Designing a minibinder against a response regulator receiver protein

An aspartate stands out on one helix of the target, its negative charge set beside a run of oily side chains. The target is a response regulator receiver protein from Alphaproteobacteria, and the binder is a 74-residue minibinder that faces it with two helices. Nothing here has been measured: every structure and every effect on binding is a computed prediction.

Target sequence: MPEPLERILYLEDVQAIADLAVMALEDIAGFQVRHADRGAKALASLDSFRPQLCLFDVMVPDMDGPETLRQIRATAGHAGMPAIFITAKAQAHEQEKYAHMDILGVIAKPFDPISLGDTIREMWAKAGLGA

Starting binder: QSFSSSDKLKELRKLDKKMDKILKVLDDLNKLYEDAKNNPDKDEEELKELEELISIYVKLYRYIKERYEEVEKQ

That aspartate is the target's D27. Its helical neighbours include A16, I17, D19, L20, M23, A24 and I28, while a nearby loop supplies P110, D112, P113 and I114. Below, mutated residues always belong to the binder, and the residues they touch belong to the target. Each candidate is made from the running best, and its mutations carry forward only if it ranks higher.

1. E52D/L60F/Y63E changes the binder's second helix, where E52 rests against P110, L60 against L20 and M23, and Y63 against I28 and I114. If these mutations go in, is binding predicted to drop? Prediction: yes, it drops. No reliable pose emerges, so the new contacts are unknown. Putting a charge beside the target's isoleucines may be costly, but any of the mutations could be responsible.

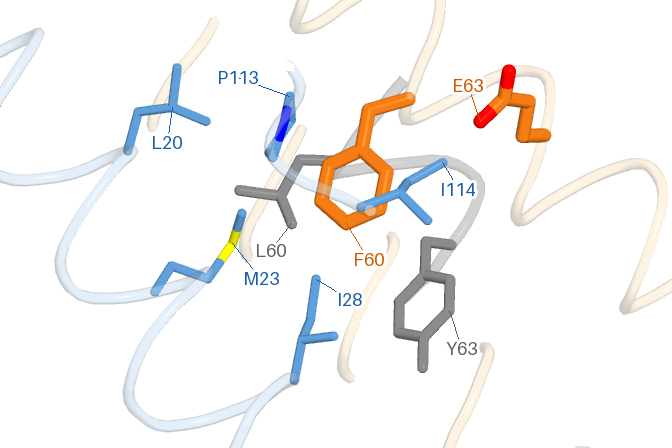
L60F and Y63E near target L20, M23, I28 and I114, with old side chains gray, new ones orange and target residues blue. Only one of the repeated predictions is pictured each time, with dashes for its possible hydrogen bonds; only those that persist from model to model count as bonds in the text.

2. I22D/E52S/I56V replaces I22, which touches M23 from the first helix, along with E52 beside P110 and I56 against L20, P110 and P113. Is this beneficial, detrimental or neutral? Prediction: detrimental. The binder cannot be placed with confidence. An aspartate facing methionine is a plausible liability, though it is not tested alone.

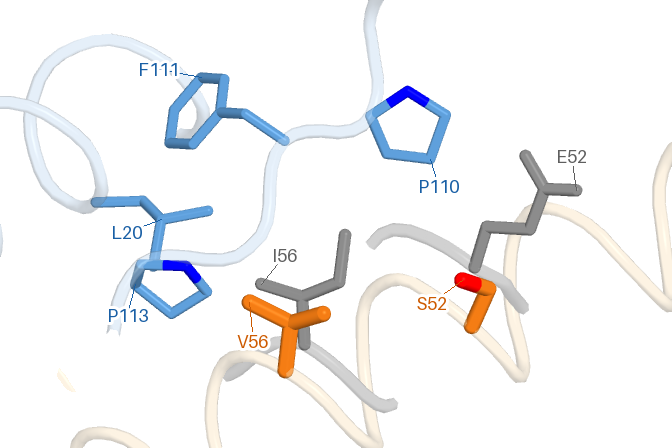
I56V and E52S beside target L20, P110, F111 and P113.

3. I22V/Y63W trims the side chain on M23 and enlarges the ring on I28 and I114. Does it improve or worsen binding? Prediction: neither, it looks neutral. V22 and W63 keep the same partners, which suggests that these similar side chains do similar jobs.

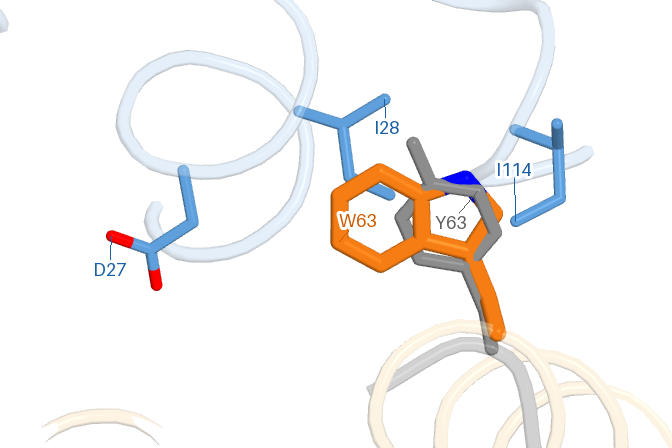
Y63W with target D27, I28 and I114.

4. K59M/L60Y/Y63M removes a lysine that forms a salt bridge with D112 and leans on I114. It also alters L60, on L20 and M23, and Y63, on I28 and I114. How does affinity change? Prediction: it probably falls. With no trustworthy pose, the lost charge pair is only one possible cause. The starting design remains the running best.

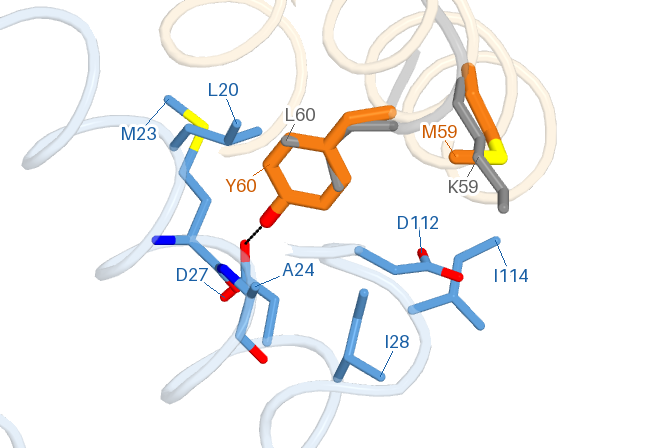
L60Y and K59M among target L20, M23, D112 and I114.

5. L32A/Y63W/I64Y combines a larger ring at Y63, which lies on I28 and I114, with changes at L32 in the first helix and I64 in the second, neither in steady contact. Does it weaken the interaction? Prediction: no, the interaction tightens greatly, and this becomes the running best. W63 keeps its isoleucine partners and reaches D27, while Y64 lies against M23 and D27 and hydrogen bonds to the latter. Binder K18 stops packing against D27, and L53 leaves I17. The tyrosine seems well suited to this mixed surface, with a ring for the methionine and a hydroxyl for the aspartate, but the gain belongs to the whole set.

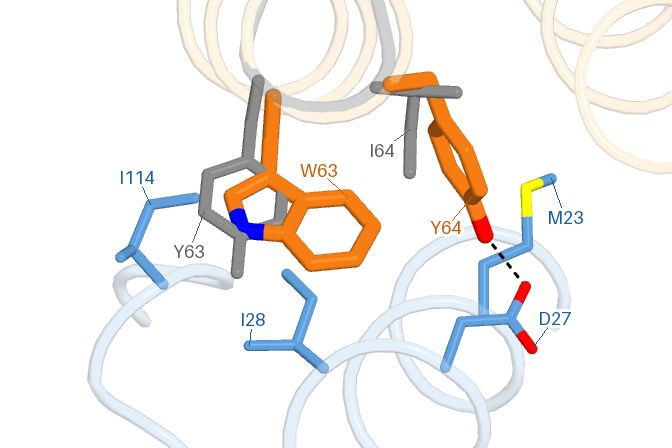
Y63W and I64Y with target M23, D27, I28 and I114.

6. Y57I/K59R/L60V alters the middle of the second helix. Y57 lies on A16 and L20 and hydrogen bonds to their backbone, K59 pairs with D112 and touches P113, and L60 meets L20, M23 and P113. With these replaced, is binding expected to drop? Prediction: yes, sharply. R59 keeps the salt bridge, but I57 touches only L20, and V60 only P113. Binder I56 also loses L20, and new contacts from I22, V25 and Y64 apparently cannot compensate.

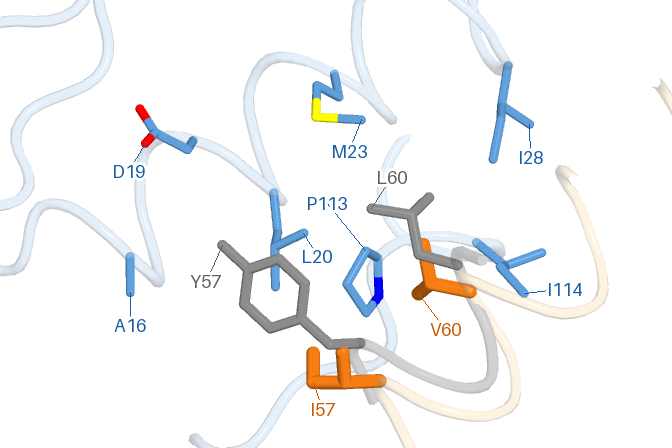
L60V and Y57I near target A16, L20, M23 and P113.

7. K14F/K21L/Y57N replaces the first-helix lysines that pair with D27 and D19, respectively, and the tyrosine on A16 and L20. Which label fits: beneficial, detrimental or neutral? Prediction: strongly detrimental. F14 rests on D27, L21 on M23 and N57 on L20. The old salt bridges and backbone hydrogen bonds vanish, as does the bridge from binder K59 to D112. Simple packing seems a poor substitute for those polar links.

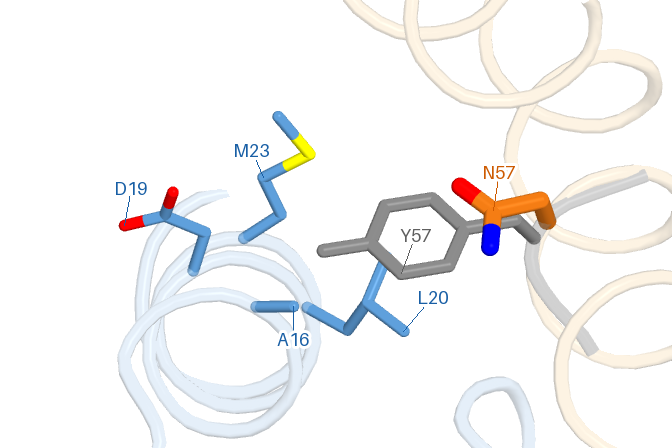
Y57N with target A16, D19, L20 and M23.

8. W63D puts a small acid in place of the ring covering D27, I28 and I114. Does binding improve or worsen? Prediction: it worsens greatly. No dependable pose is found, but this single mutation shows that the position matters. Aspartate probably covers the isoleucines poorly and repels D27.

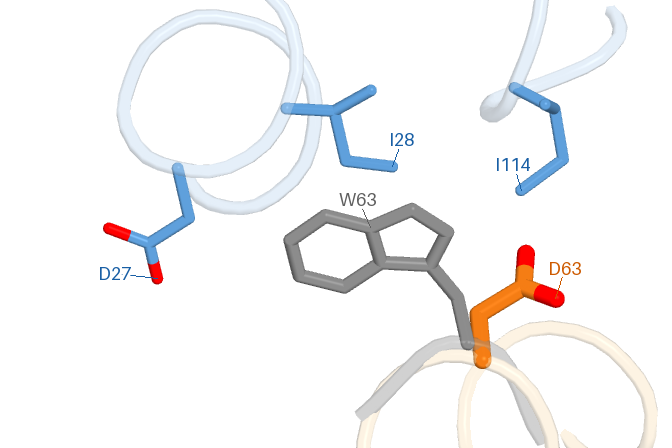
W63D laid onto the earlier design's pose, beside target D27, I28 and I114.

9. Y57R changes only the tyrosine that hydrogen bonds to the backbone of A16 and L20. What happens to affinity? Prediction: it probably falls a long way. R57 still touches L20, and binder L60 gains A24, but the backbone bonds and the A16 contact are gone. Arginine can donate hydrogen bonds too, so the tyrosine's advantage may lie in a rigid ring that positions its hydroxyl while covering nonpolar surface.

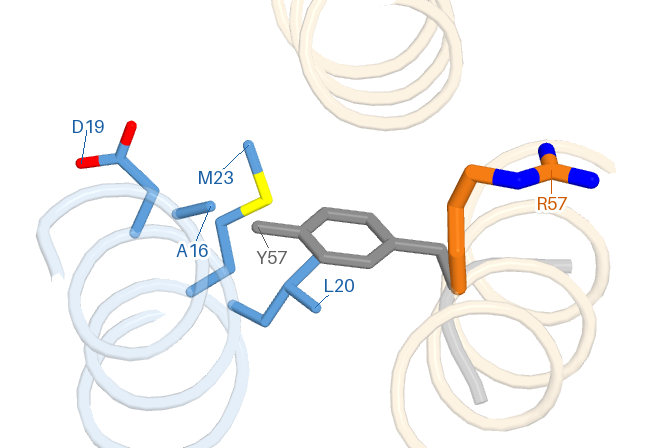
Y57R beside target A16, D19, L20 and M23.

10. K14R/L29H changes the lysine paired with D27 and a first-helix leucine with no steady partner. Does it weaken the interaction? Prediction: no, the interaction tightens, and both mutations join the running best. R14 keeps the salt bridge, and H29 grazes A16. Arginine's broad charged tip may suit the aspartate better, but the contacts hardly change and do not reveal which mutation helps.

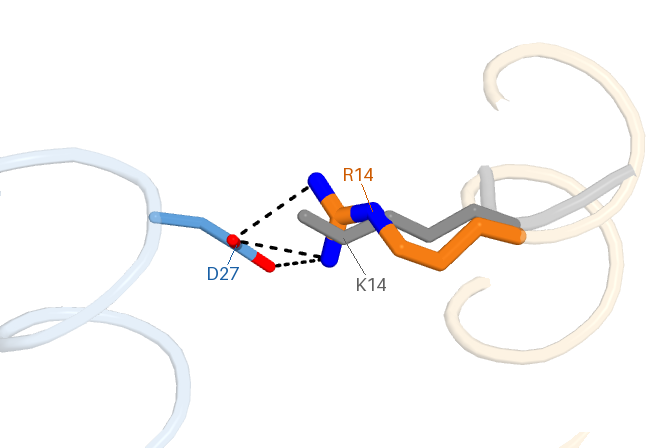
K14R with target D27.

11. I56G/Y57N removes the side chain lying on L20, P110 and P113 and shortens its neighbour on A16 and L20. Suppose both go in: is binding predicted to drop? Prediction: yes, it drops. G56 only brushes L20 and P113, and N57 scarcely reaches L20. Binder L53 and L60 gain contacts, while K21 loses D19. Given candidate 9, the missing tyrosine is the likelier cause.

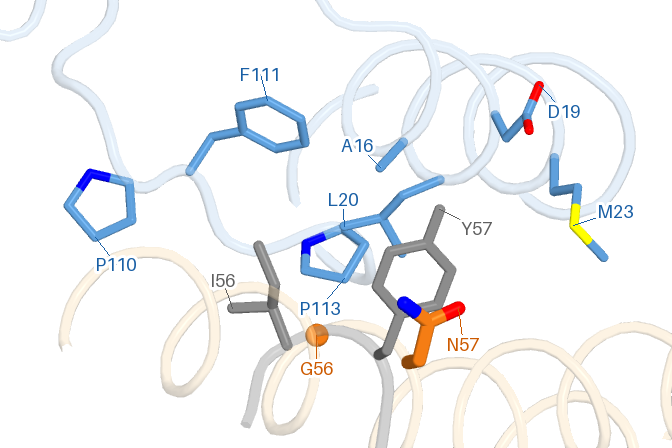
Y57N and I56G near target A16, L20, P110 and P113.

12. H29F/E52N/L53T alters E52, on P110, and residues in only light contact: H29 near A16, and L53 near A16 and I17. Is the set beneficial, detrimental or neutral? Prediction: highly detrimental. F29 settles on A16, N52 keeps P110, and T53 has no lasting contact. Binder K21 gains M23, but Y57 loses its hydrogen bond to the L20 backbone, so these mutations may disturb how the tyrosine sits.

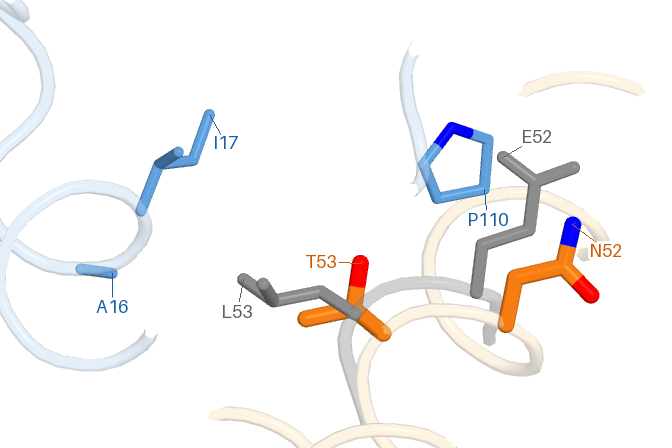
E52N and L53T with target A16, I17 and P110.

13. E49F puts an aromatic ring at a second-helix position that has no steady contact. Does it help or hurt binding? Prediction: neither, and the mutation is not kept. F49 does reach I17, but a contact at the rim of the site may be too exposed to add much.

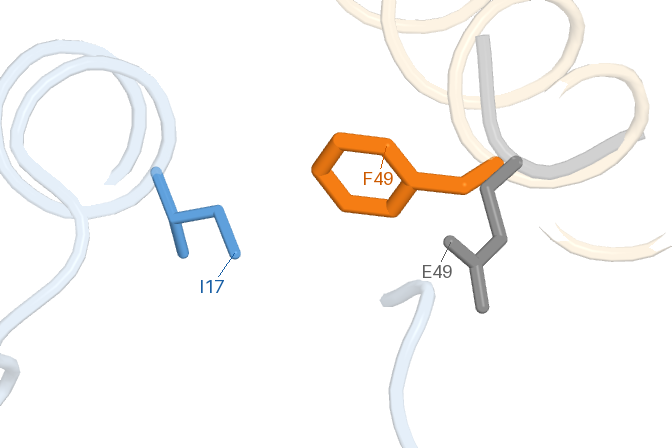
E49F beside target I17.

14. R14W/I56L/Y64I replaces the arginine paired with D27, the isoleucine on L20, P110 and P113, and the tyrosine spanning M23 and D27. How does affinity respond? Prediction: it probably falls steeply. W14 touches D27 without a charge to offer, L56 misses P110, and I64 has no steady partner. Other contacts shuffle, and binder K21 loses D19. Losing polar bonds to D27 is a likely contributor.

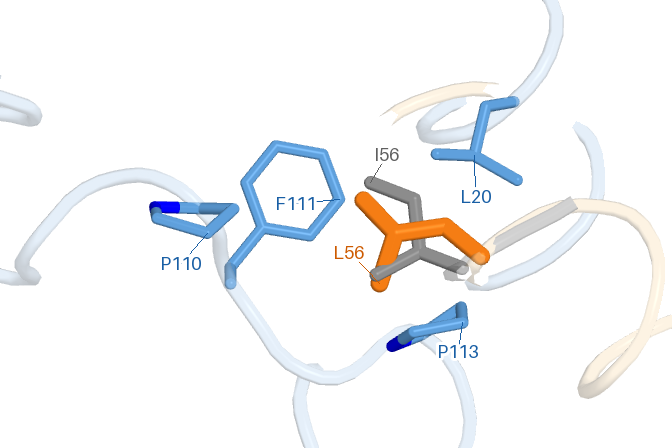
I56L with target L20, P110, F111 and P113.

15. I56G, now alone, strips away the side chain against L20, P110 and P113. Does this weaken the interaction? Prediction: no, it tightens, giving a new running best. G56 makes only glancing contact with L20 and P113, but binder L53 now rests on A16 and I17, and L60 reaches A24. Glycine usually destabilizes a helix, yet removing bulk here may let its neighbours sit closer. Candidate 11 differs from this one only by Y57N, which pins its decline on that mutation.

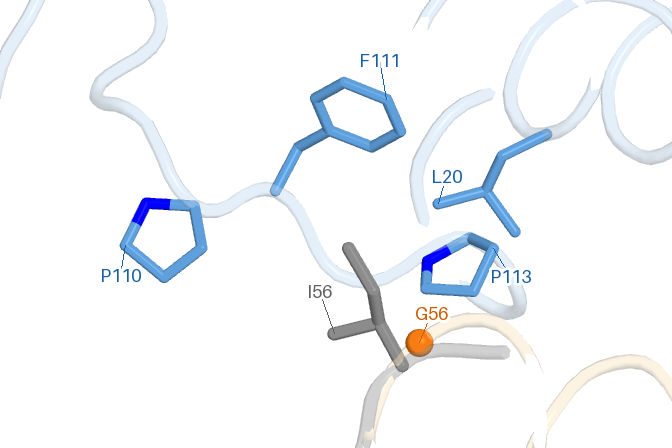
I56G beside target L20, P110, F111 and P113.

16. S2N changes a loop residue near the start of the binder with no steady target contact. Once it is introduced, is binding predicted to drop? Prediction: no, it stays level, and the running best keeps its serine. N2 finds no partner either, presumably because it is too far away.

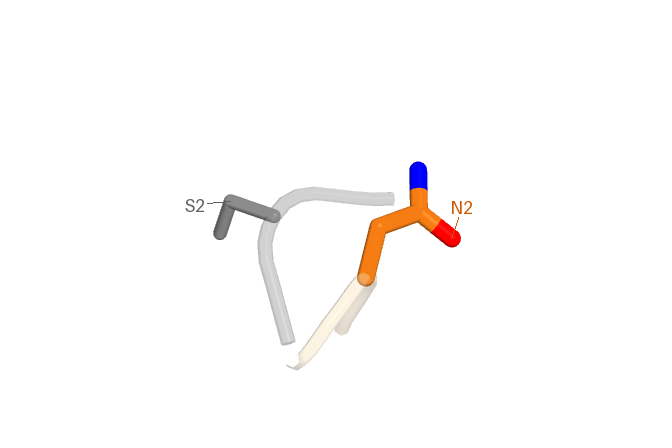
S2N with the old binder laid onto the new pose and no target residue close enough to draw.

17. K21Y replaces the lysine that lies against D19 and forms a salt bridge with it. Is it beneficial, detrimental or neutral? Prediction: neutral, so it is not carried forward. Y21 hydrogen bonds to D19 and touches both D19 and M23, apparently an even trade for the charge pair.

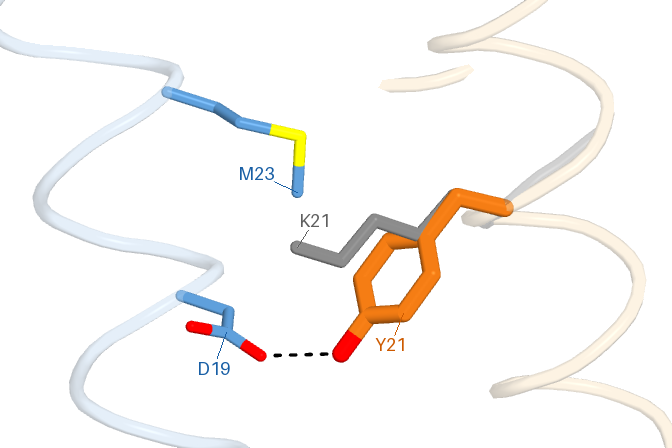
K21Y with target D19 and M23.

18. Y64W enlarges the ring that lies on M23 and hydrogen bonds to D27. Does binding get better or worse? Prediction: much worse. W64 still touches D27 but loses the hydrogen bond and M23. Binder R14 also loses its salt bridge to D27, among other shifts. Tyrosine's particular shape and hydroxyl seem to matter, since neither tryptophan nor isoleucine reproduces its contacts.

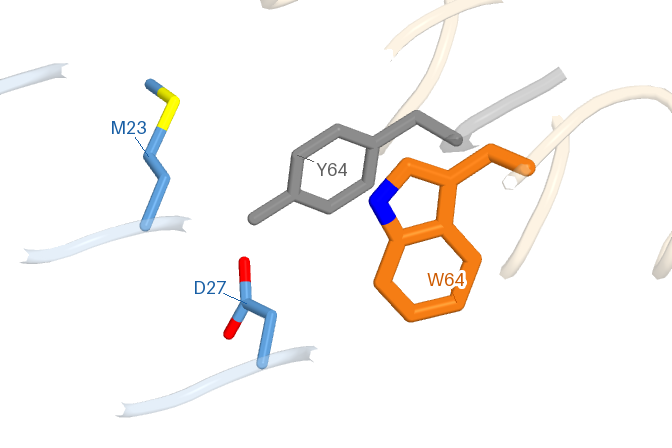
Y64W beside target M23 and D27.

19. L60I moves the branch point of the side chain against L20, M23 and A24. Does it weaken the interaction? Prediction: no, the interaction is essentially unaffected, and leucine stays. I60 keeps those partners and adds I28, while binder Y57 gains M23 and K21 stops packing against D19. The patch seems to accept either shape at this size.

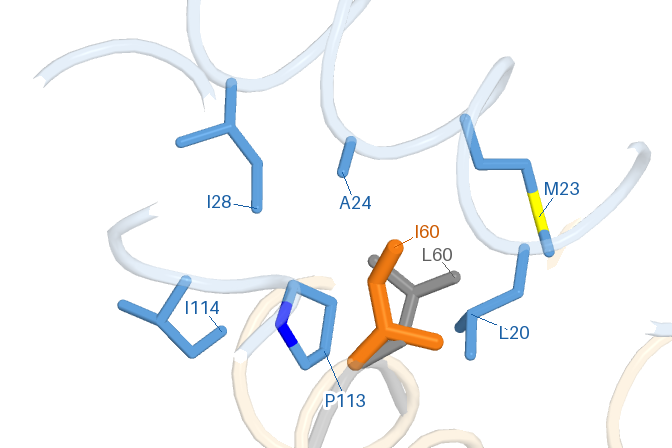
L60I among target L20, M23, A24 and I28.

The best design overall is candidate 15, which carries K14R/L29H/L32A/I56G/Y63W/I64Y. It is predicted to bind far better than the starting design, and its interface is modelled with confidence.

Final binder: QSFSSSDKLKELRRLDKKMDKILKVLDDHNKAYEDAKNNPDKDEEELKELEELISGYVKLYRWYKERYEEVEKQ

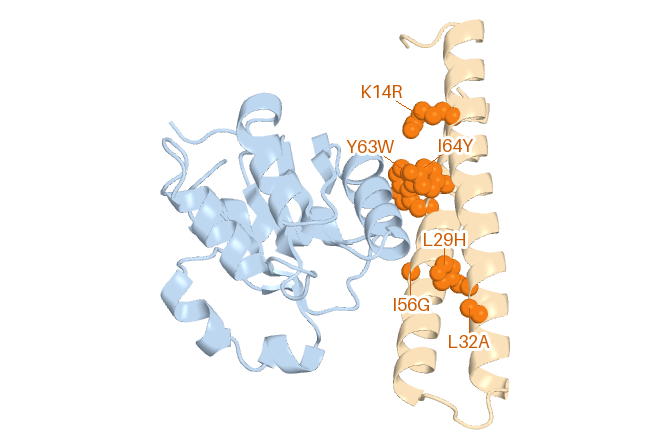
The whole final complex, with the target pale blue, the binder pale orange and side chains that differ from the start as orange spheres.

Against this target, the predictions favor an interface built on aromatic residues along the binder's second helix. Tyrosine at 57 reaches the backbone of target A16 and L20, tyrosine at 64 spans M23 and D27, and a large ring at 63 covers I28 and I114. Between them, binder position 60 takes leucine or isoleucine, while glycine at 56 does better than isoleucine, perhaps by making room. On the first helix, R14 and K18 offer positive charge to target D27, and position 21 can meet D19 with either lysine or tyrosine.

The predictions argue most clearly against replacing Y57, putting an acid at 63 or enlarging Y64 to tryptophan. Trading the charge at 14 for an aromatic ring also looks risky, though it is only tried alongside other mutations. Extra contacts at the rim are no sure gain: the favored designs cover the target's oily patch while keeping their hydrogen bonds to its backbone and to D27.